# Mutating a nanobody against a bacterial DUF4286 protein

The target is a bacterial DUF4286 domain-containing protein.

Target sequence: MSASFRRFEILLPRQFNDGQPVPDEMIADTLLVLRQRFGAVSSETQIIRGLWQHEGEVHRDDLVRVFVDVPDLPEHREFFQQFKESLKAKFQQIDIWMTTYPIEIL

Starting nanobody, numbered sequentially along the chain: QLQLVESGGGLVQPGGSLRLSCEASGFTSGISYMGWYRQAPGKQRELVAFINISGRTGYADSVKGRFTISRDNAKNTVYLQMNSLRPEDTAIYYCAAEASEDSGPWLYWGKGTPVTVSS

Computed backbone of the complex, before any changes:
């Protein structure tokens, strides 16, 4: 018997739109906000190497995948909708990739 | 209501210093993030520095070693000490603060304080 849970995932950029690096501390702040709200948070750096995209050139798209698993409640969905708007402003992005899907915790 | 008031901007010569202040009022749920952003004419707004609730700070590469952000929790005020100023630091400087609300965090902005660095 399991409670209904959802995973919320956020992909945070490691560069601003002009190519300047996002301070690592800003990523850490994002994790802190989620940890303080939900008691836990997970993160990983996504590394995409696209050798076949440019001959002889290795491309690396560094994104930080941040996710939390929370009970499937309307207030959590509302929190993440607002959090998305805050992140867009803090990271100076037109949009921030954020997804959610149901999960079952055994 | 929720307000952010910047002060301390002005005209300064290259190599000079300024200290910006941002006083926050009406943030009854507390402030989880305070930051300085700047926008020069014809350019996109960019992050300058931030400080979070735990005192962790971050800086844009262009200002590291010259600018220092600090916070006075008793006054709900954040400061930006700007040293060794350069003409490219000329911009309107905006304070931003994130309130933690039940519906989720929201980022508020001040009106900005102009800084001009020129001979």

All structures and binding outcomes here are predictions, with no affinity measurements behind them.

## 1. I53K and G104N

Combining I53K in CDR2 with G104N in CDR3 gives a far poorer predicted binder than the starting design, which remains the parent. I53 originally grazes target L32 and Q36, and G104 grazes target F79 and Q82. The mutant has no reliable pose, and the two effects cannot be separated.

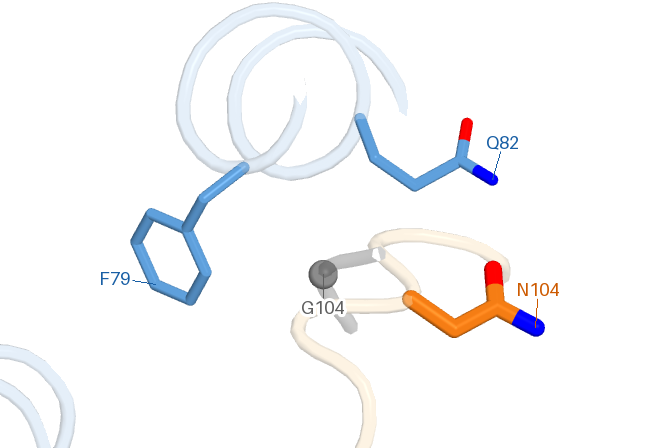
G104N is overlaid on the parent's pose, with the old residue gray, the new one orange, and target F79 and Q82 blue. In every panel, a dashed line is a polar contact in that particular model; only those that persist from model to model count as bonds in the text.

## 2. E98L

The CDR3 mutation E98L is computed to be highly unfavorable. In the parent, E98 hydrogen-bonds to target S86 and forms a salt bridge with target K90, despite lying near the target's acidic D29. Leucine can make neither bond. No dependable pose emerges, but those bonds probably outweigh any repulsion.

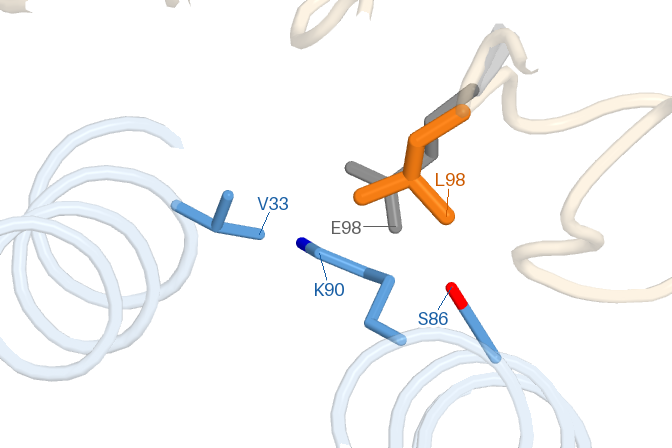
E98L is superimposed on the parent's pose beside target V33, S86 and K90.

## 3. E98Q and D102Y

With E98Q and D102Y, the design greatly underperforms in silico, and its placement is uncertain. Glutamine lacks the charge for E98's salt bridge to target K90, a plausible cost. D102, whose backbone hydrogen-bonds to target R37 in the parent, also changes and may contribute.

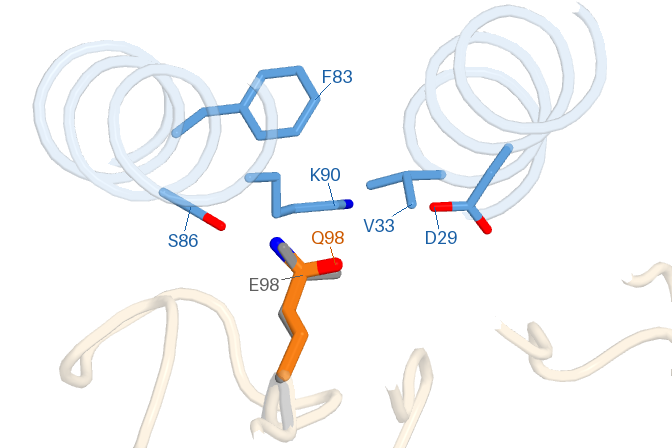
E98Q appears in the parent's pose among target D29, V33, F83, S86 and K90.

## 4. S103D and W106Y

The CDR3 pair S103D and W106Y yields a much better predicted binder, which becomes the parent. S103 rests against target E78 and shares a backbone-to-backbone hydrogen bond with target F79, whereas D103 only skims these residues and target Q82. Y106 keeps the tryptophan's contact with Q82 using a smaller ring.

In the nanobody framework, R45 gains a hydrogen bond to target Q92. That may help, but the local contacts do not explain so large a gain, and neither mutation can take sole credit.

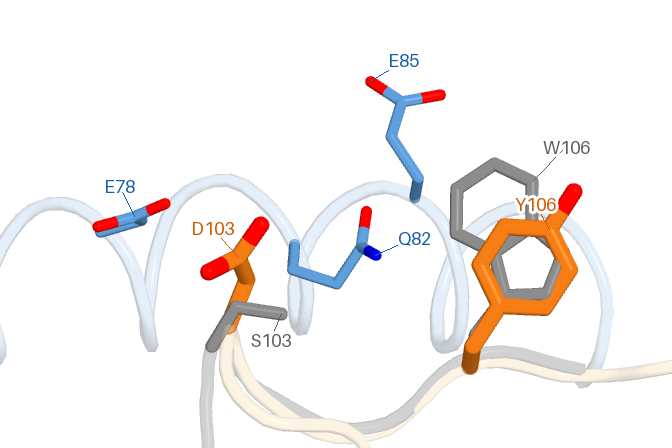
S103D and W106Y are shown with target E78, Q82 and E85.

## 5. D103Y and G104L

Adding D103Y and G104L is computed to be favorable, and both are carried forward. Position 103 stays peripheral, with tyrosine just brushing target R37 and F79. Where glycine offers little contact, L104 lies against target E78, F79 and Q82, and the nanobody's P105 now also meets Q82. Leucine plausibly covers exposed surface on this helix, although the pair does not isolate its effect.

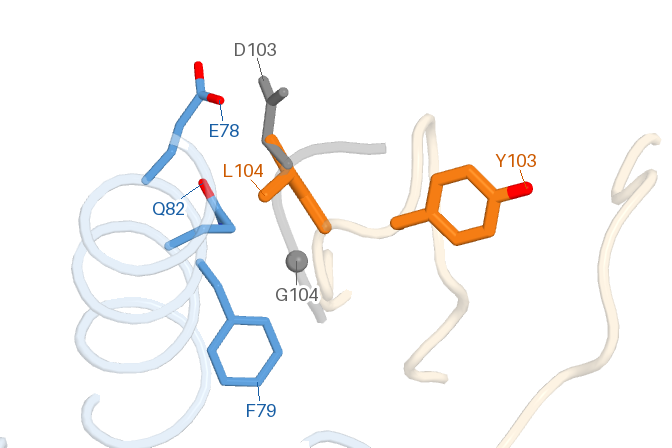
G104L and D103Y are drawn with target E78, F79 and Q82.

## 6. E98L and L104N

The design carrying E98L and L104N underperforms the parent in silico by a wide margin, and it adopts a different pose. L98 touches target A89 and K90 but gives up glutamate's hydrogen bond and salt bridge. N104 holds no steady contact in place of leucine's packing. Either loss could unseat CDR3.

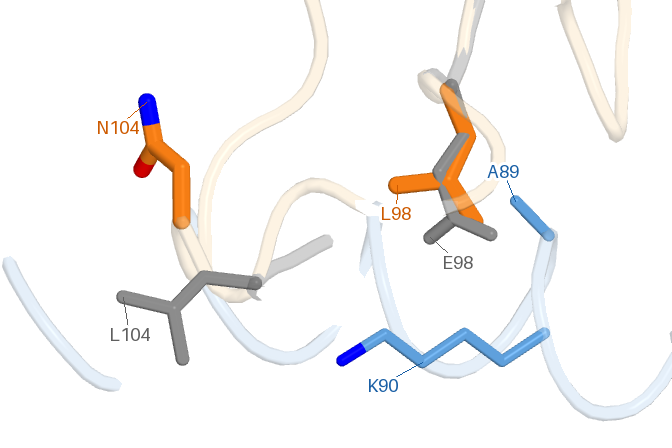
E98L and L104N are shown with target A89 and K90, with the parent overlaid on the new pose.

## 7. Y33M and S54Q

Y33M in CDR1 and S54Q in CDR2 together make a much poorer predicted binder. The parent's Y33 leans on target K90, while S54 scarcely reaches target L32. An aromatic ring offers lysine's long side chain a flat surface that methionine lacks, but without a trustworthy mutant pose this explanation is tentative.

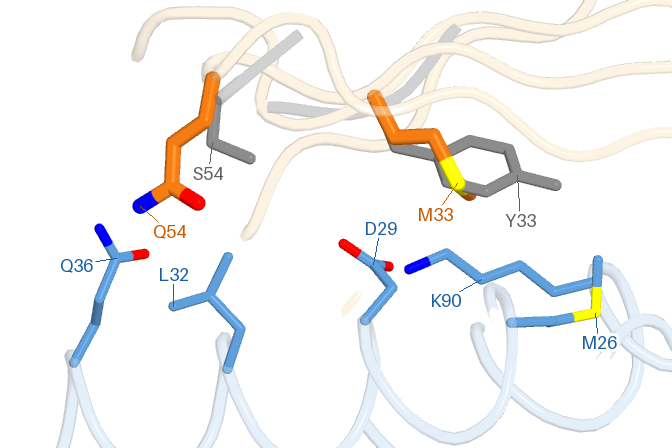
Y33M and S54Q are overlaid on the parent's pose near target M26, D29, L32, Q36 and K90.

## 8. N52L and P105V

Pairing N52L with P105V is computed to be strongly unfavorable. L52 contacts target E25 and D29 but cannot keep asparagine's hydrogen bond to D29. V105 retains target F79 and F83 and reaches V33, yet loses proline's packing and backbone hydrogen bond with target Q82.

Nanobody F50 and Y103 gain contacts, but its Y37 stops packing against target K90, its R45 releases target Q92, and its E98 approaches the like-charged target D29. The cost may therefore be spread across the interface.

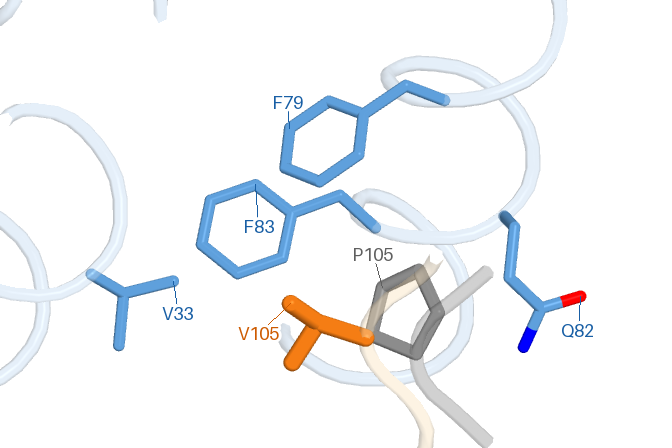
P105V is shown among target V33, F79, Q82 and F83.

## 9. Y33R and Y103L

In silico, the Y33R and Y103L design underperforms severely and cannot be placed with confidence. Arginine would put a positive charge where Y33 meets the positive target K90. Because Y103 makes only glancing contacts, position 33 is the likelier cause, though it is not tested alone.

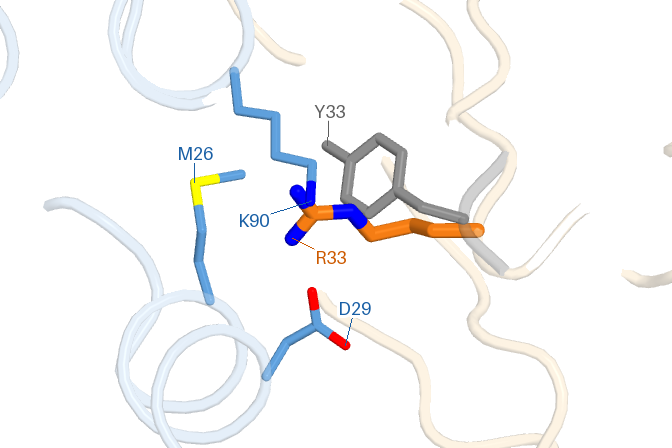
Y33R is set into the parent's pose beside target M26, D29 and K90.

## 10. F50Y

F50Y, in CDR2, produces a far poorer predicted binder. The parent's phenylalanine nestles against target E25 and M26, and tyrosine adds only a hydroxyl. That group may lack room or a hydrogen-bonding partner, although the mutant's pose is too uncertain to tell.

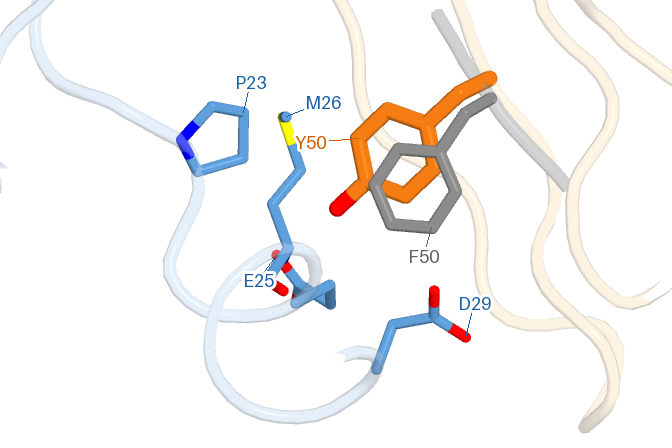
F50Y is drawn with target P23, E25, M26 and D29.

## 11. E98D and L104N

Together, E98D and L104N are computed to be very unfavorable, leaving no reliable pose. Aspartate shortens the side chain that reaches target S86 and K90, while asparagine replaces a hydrophobic group against target E78, F79 and Q82. Either or both could be responsible.

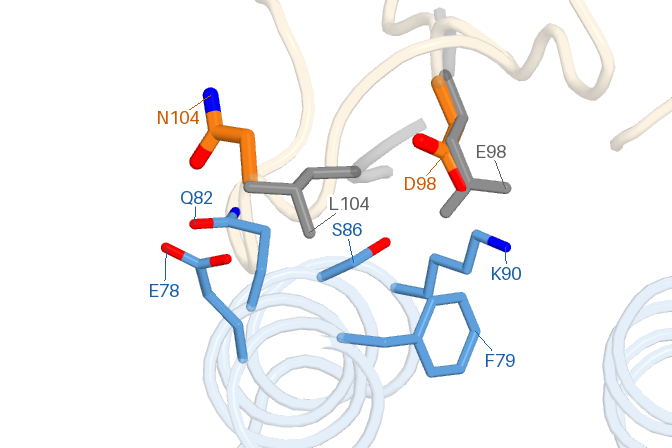
E98D and L104N are superimposed on the parent's pose with target E78, F79, Q82, S86 and K90.

## 12. L107V

The L107V design outperforms the parent in silico and takes its place. At this CDR3 position, leucine contacts target A89 and K90, whereas valine contacts target S86 and A89. The nanobody's P105 also gains contact with S86, suggesting that the shorter hydrophobic side chain lets the loop settle more closely onto the helix.

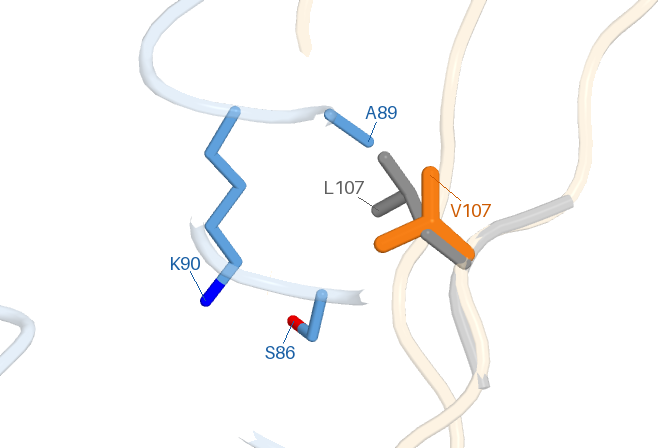
L107V is shown beside target S86, A89 and K90.

## 13. L104N

On its own, L104N makes a poorer predicted binder. Asparagine still touches target E78 and Q82 and adds a hydrogen bond to E78, but it loses target F79. Nanobody Y103 gains a backbone hydrogen bond to target R37, while P105 loses its own to Q82, along with its contact with target S86. Hydrophobic packing appears to be worth more here than the new polar bonds.

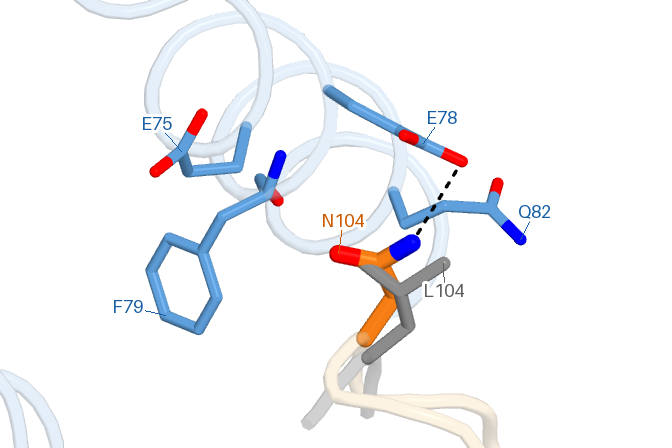
L104N is drawn with target E75, E78, F79 and Q82.

## 14. N52L and V107R

N52L combined with V107R is computed to be highly unfavorable, and the model finds no convincing pose. Leucine cannot make N52's hydrogen bond to target D29. Arginine brings bulk and charge where valine fits against target S86 and A89, close to the target's K90. Both are plausible costs.

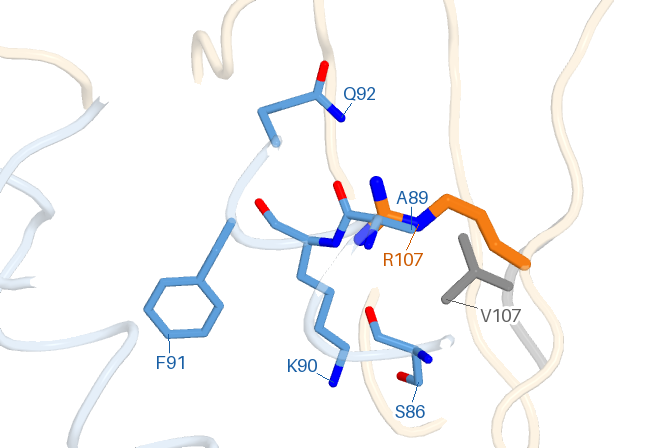
V107R is overlaid on the parent's pose near target S86, A89, K90, F91 and Q92.

## 15. E98D

With E98D alone, the design underperforms heavily in silico. Aspartate keeps both the hydrogen bond to target S86 and the salt bridge with target K90, and only the contact between nanobody P105 and S86 disappears. This hardly accounts for the size of the drop. Perhaps the shorter side chain strains the loop to reach the same partners.

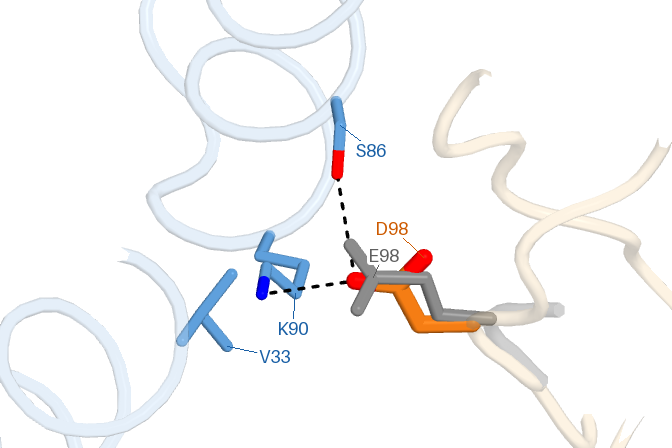
E98D is shown with target V33, S86 and K90.

## 16. S54P

S54P is computed to be roughly neutral and is not carried forward. Proline sits against target L32, which serine only grazes, but the added contact brings no clear predicted benefit.

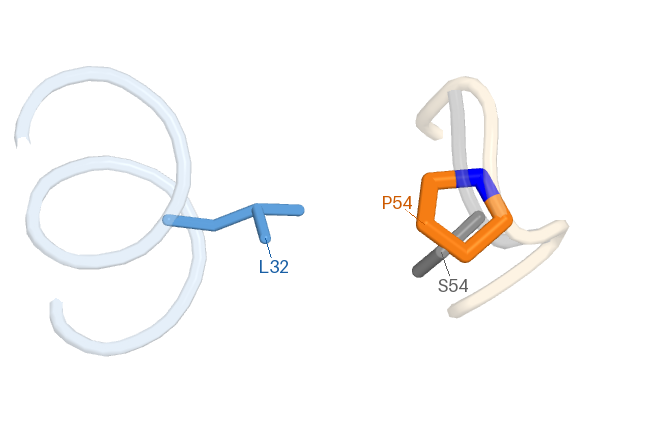
S54P is drawn next to target L32.

## 17. S54I and E98R

Introducing S54I and E98R results in a much poorer predicted binder with no dependable pose. S54 has only marginal contact with target L32 to lose. E98R, however, reverses the charge facing target K90, making it the more probable cause.

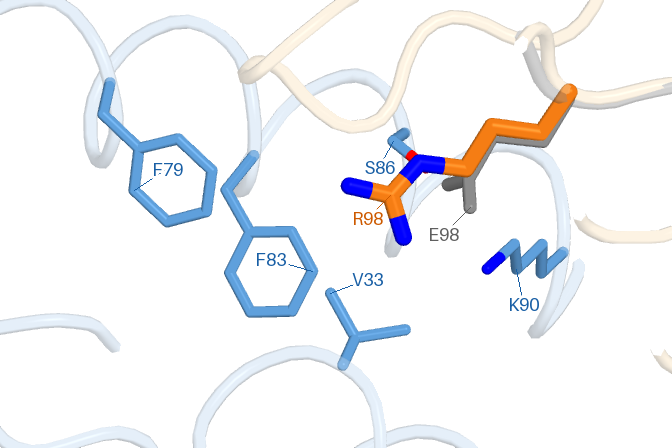
E98R appears in the parent's pose among target V33, F79, F83, S86 and K90.

## 18. E98Q and Y103M

The E98Q and Y103M design underperforms sharply in silico, and its pose is unresolved. Y103 only brushes target R37 and F79, so suspicion falls on removing the charge that pairs with target K90, although glutamine is never tested alone.

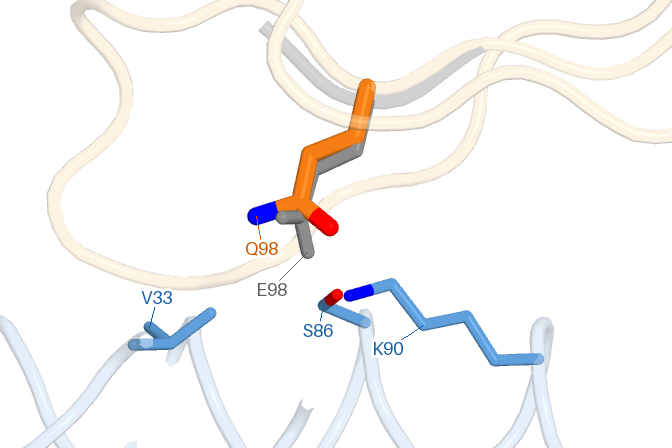
E98Q is superimposed on the parent's pose beside target V33, S86 and K90.

## What this target wants from a binder

Design 12 ranks highest and is a far better predicted binder than the start. It carries S103Y, G104L, W106Y and L107V.

Final sequence: QLQLVESGGGLVQPGGSLRLSCEASGFTSGISYMGWYRQAPGKQRELVAFINISGRTGYADSVKGRFTISRDNAKNTVYLQMNSLRPEDTAIYYCAAEASEDYLPYVYWGKGTPVTVSS

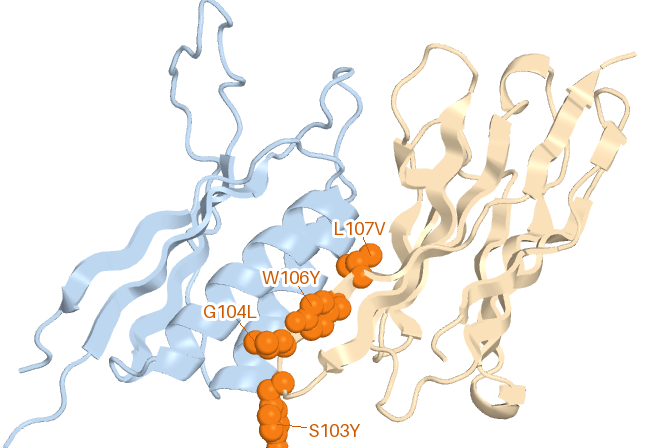
The final complex shows the target in pale blue and the nanobody in pale orange, with side chains that differ from the start as orange spheres.

The predictions favor a CDR3 that follows the target's helical surface from E78 to K90. Glutamate at nanobody position 98 bonds to target S86 and K90, and its length appears to matter as well as its charge. Along the same loop, leucine is preferred to asparagine at 104, and valine to leucine at 107. P105 lies against target F79, Q82, F83 and S86, and aromatic Y106 meets Q82, though neither position is varied alone.

Outside CDR3, the predictions favor phenylalanine at 50 against target E25 and M26. Paired mutations more tentatively support aromatic Y33 against target M26 and K90, and N52 as a hydrogen-bond donor to target D29. The unvaried framework also contributes, with Y37 and R45 at target Q92 and L47 at target F16, P23 and M26. Nanobody positions 54 and 103 appear peripheral.

The predictions argue against replacing E98, even with aspartate, adding a hydroxyl to F50, or trading L104's packing for a hydrogen bond. They also suggest keeping new positive charges away from target K90.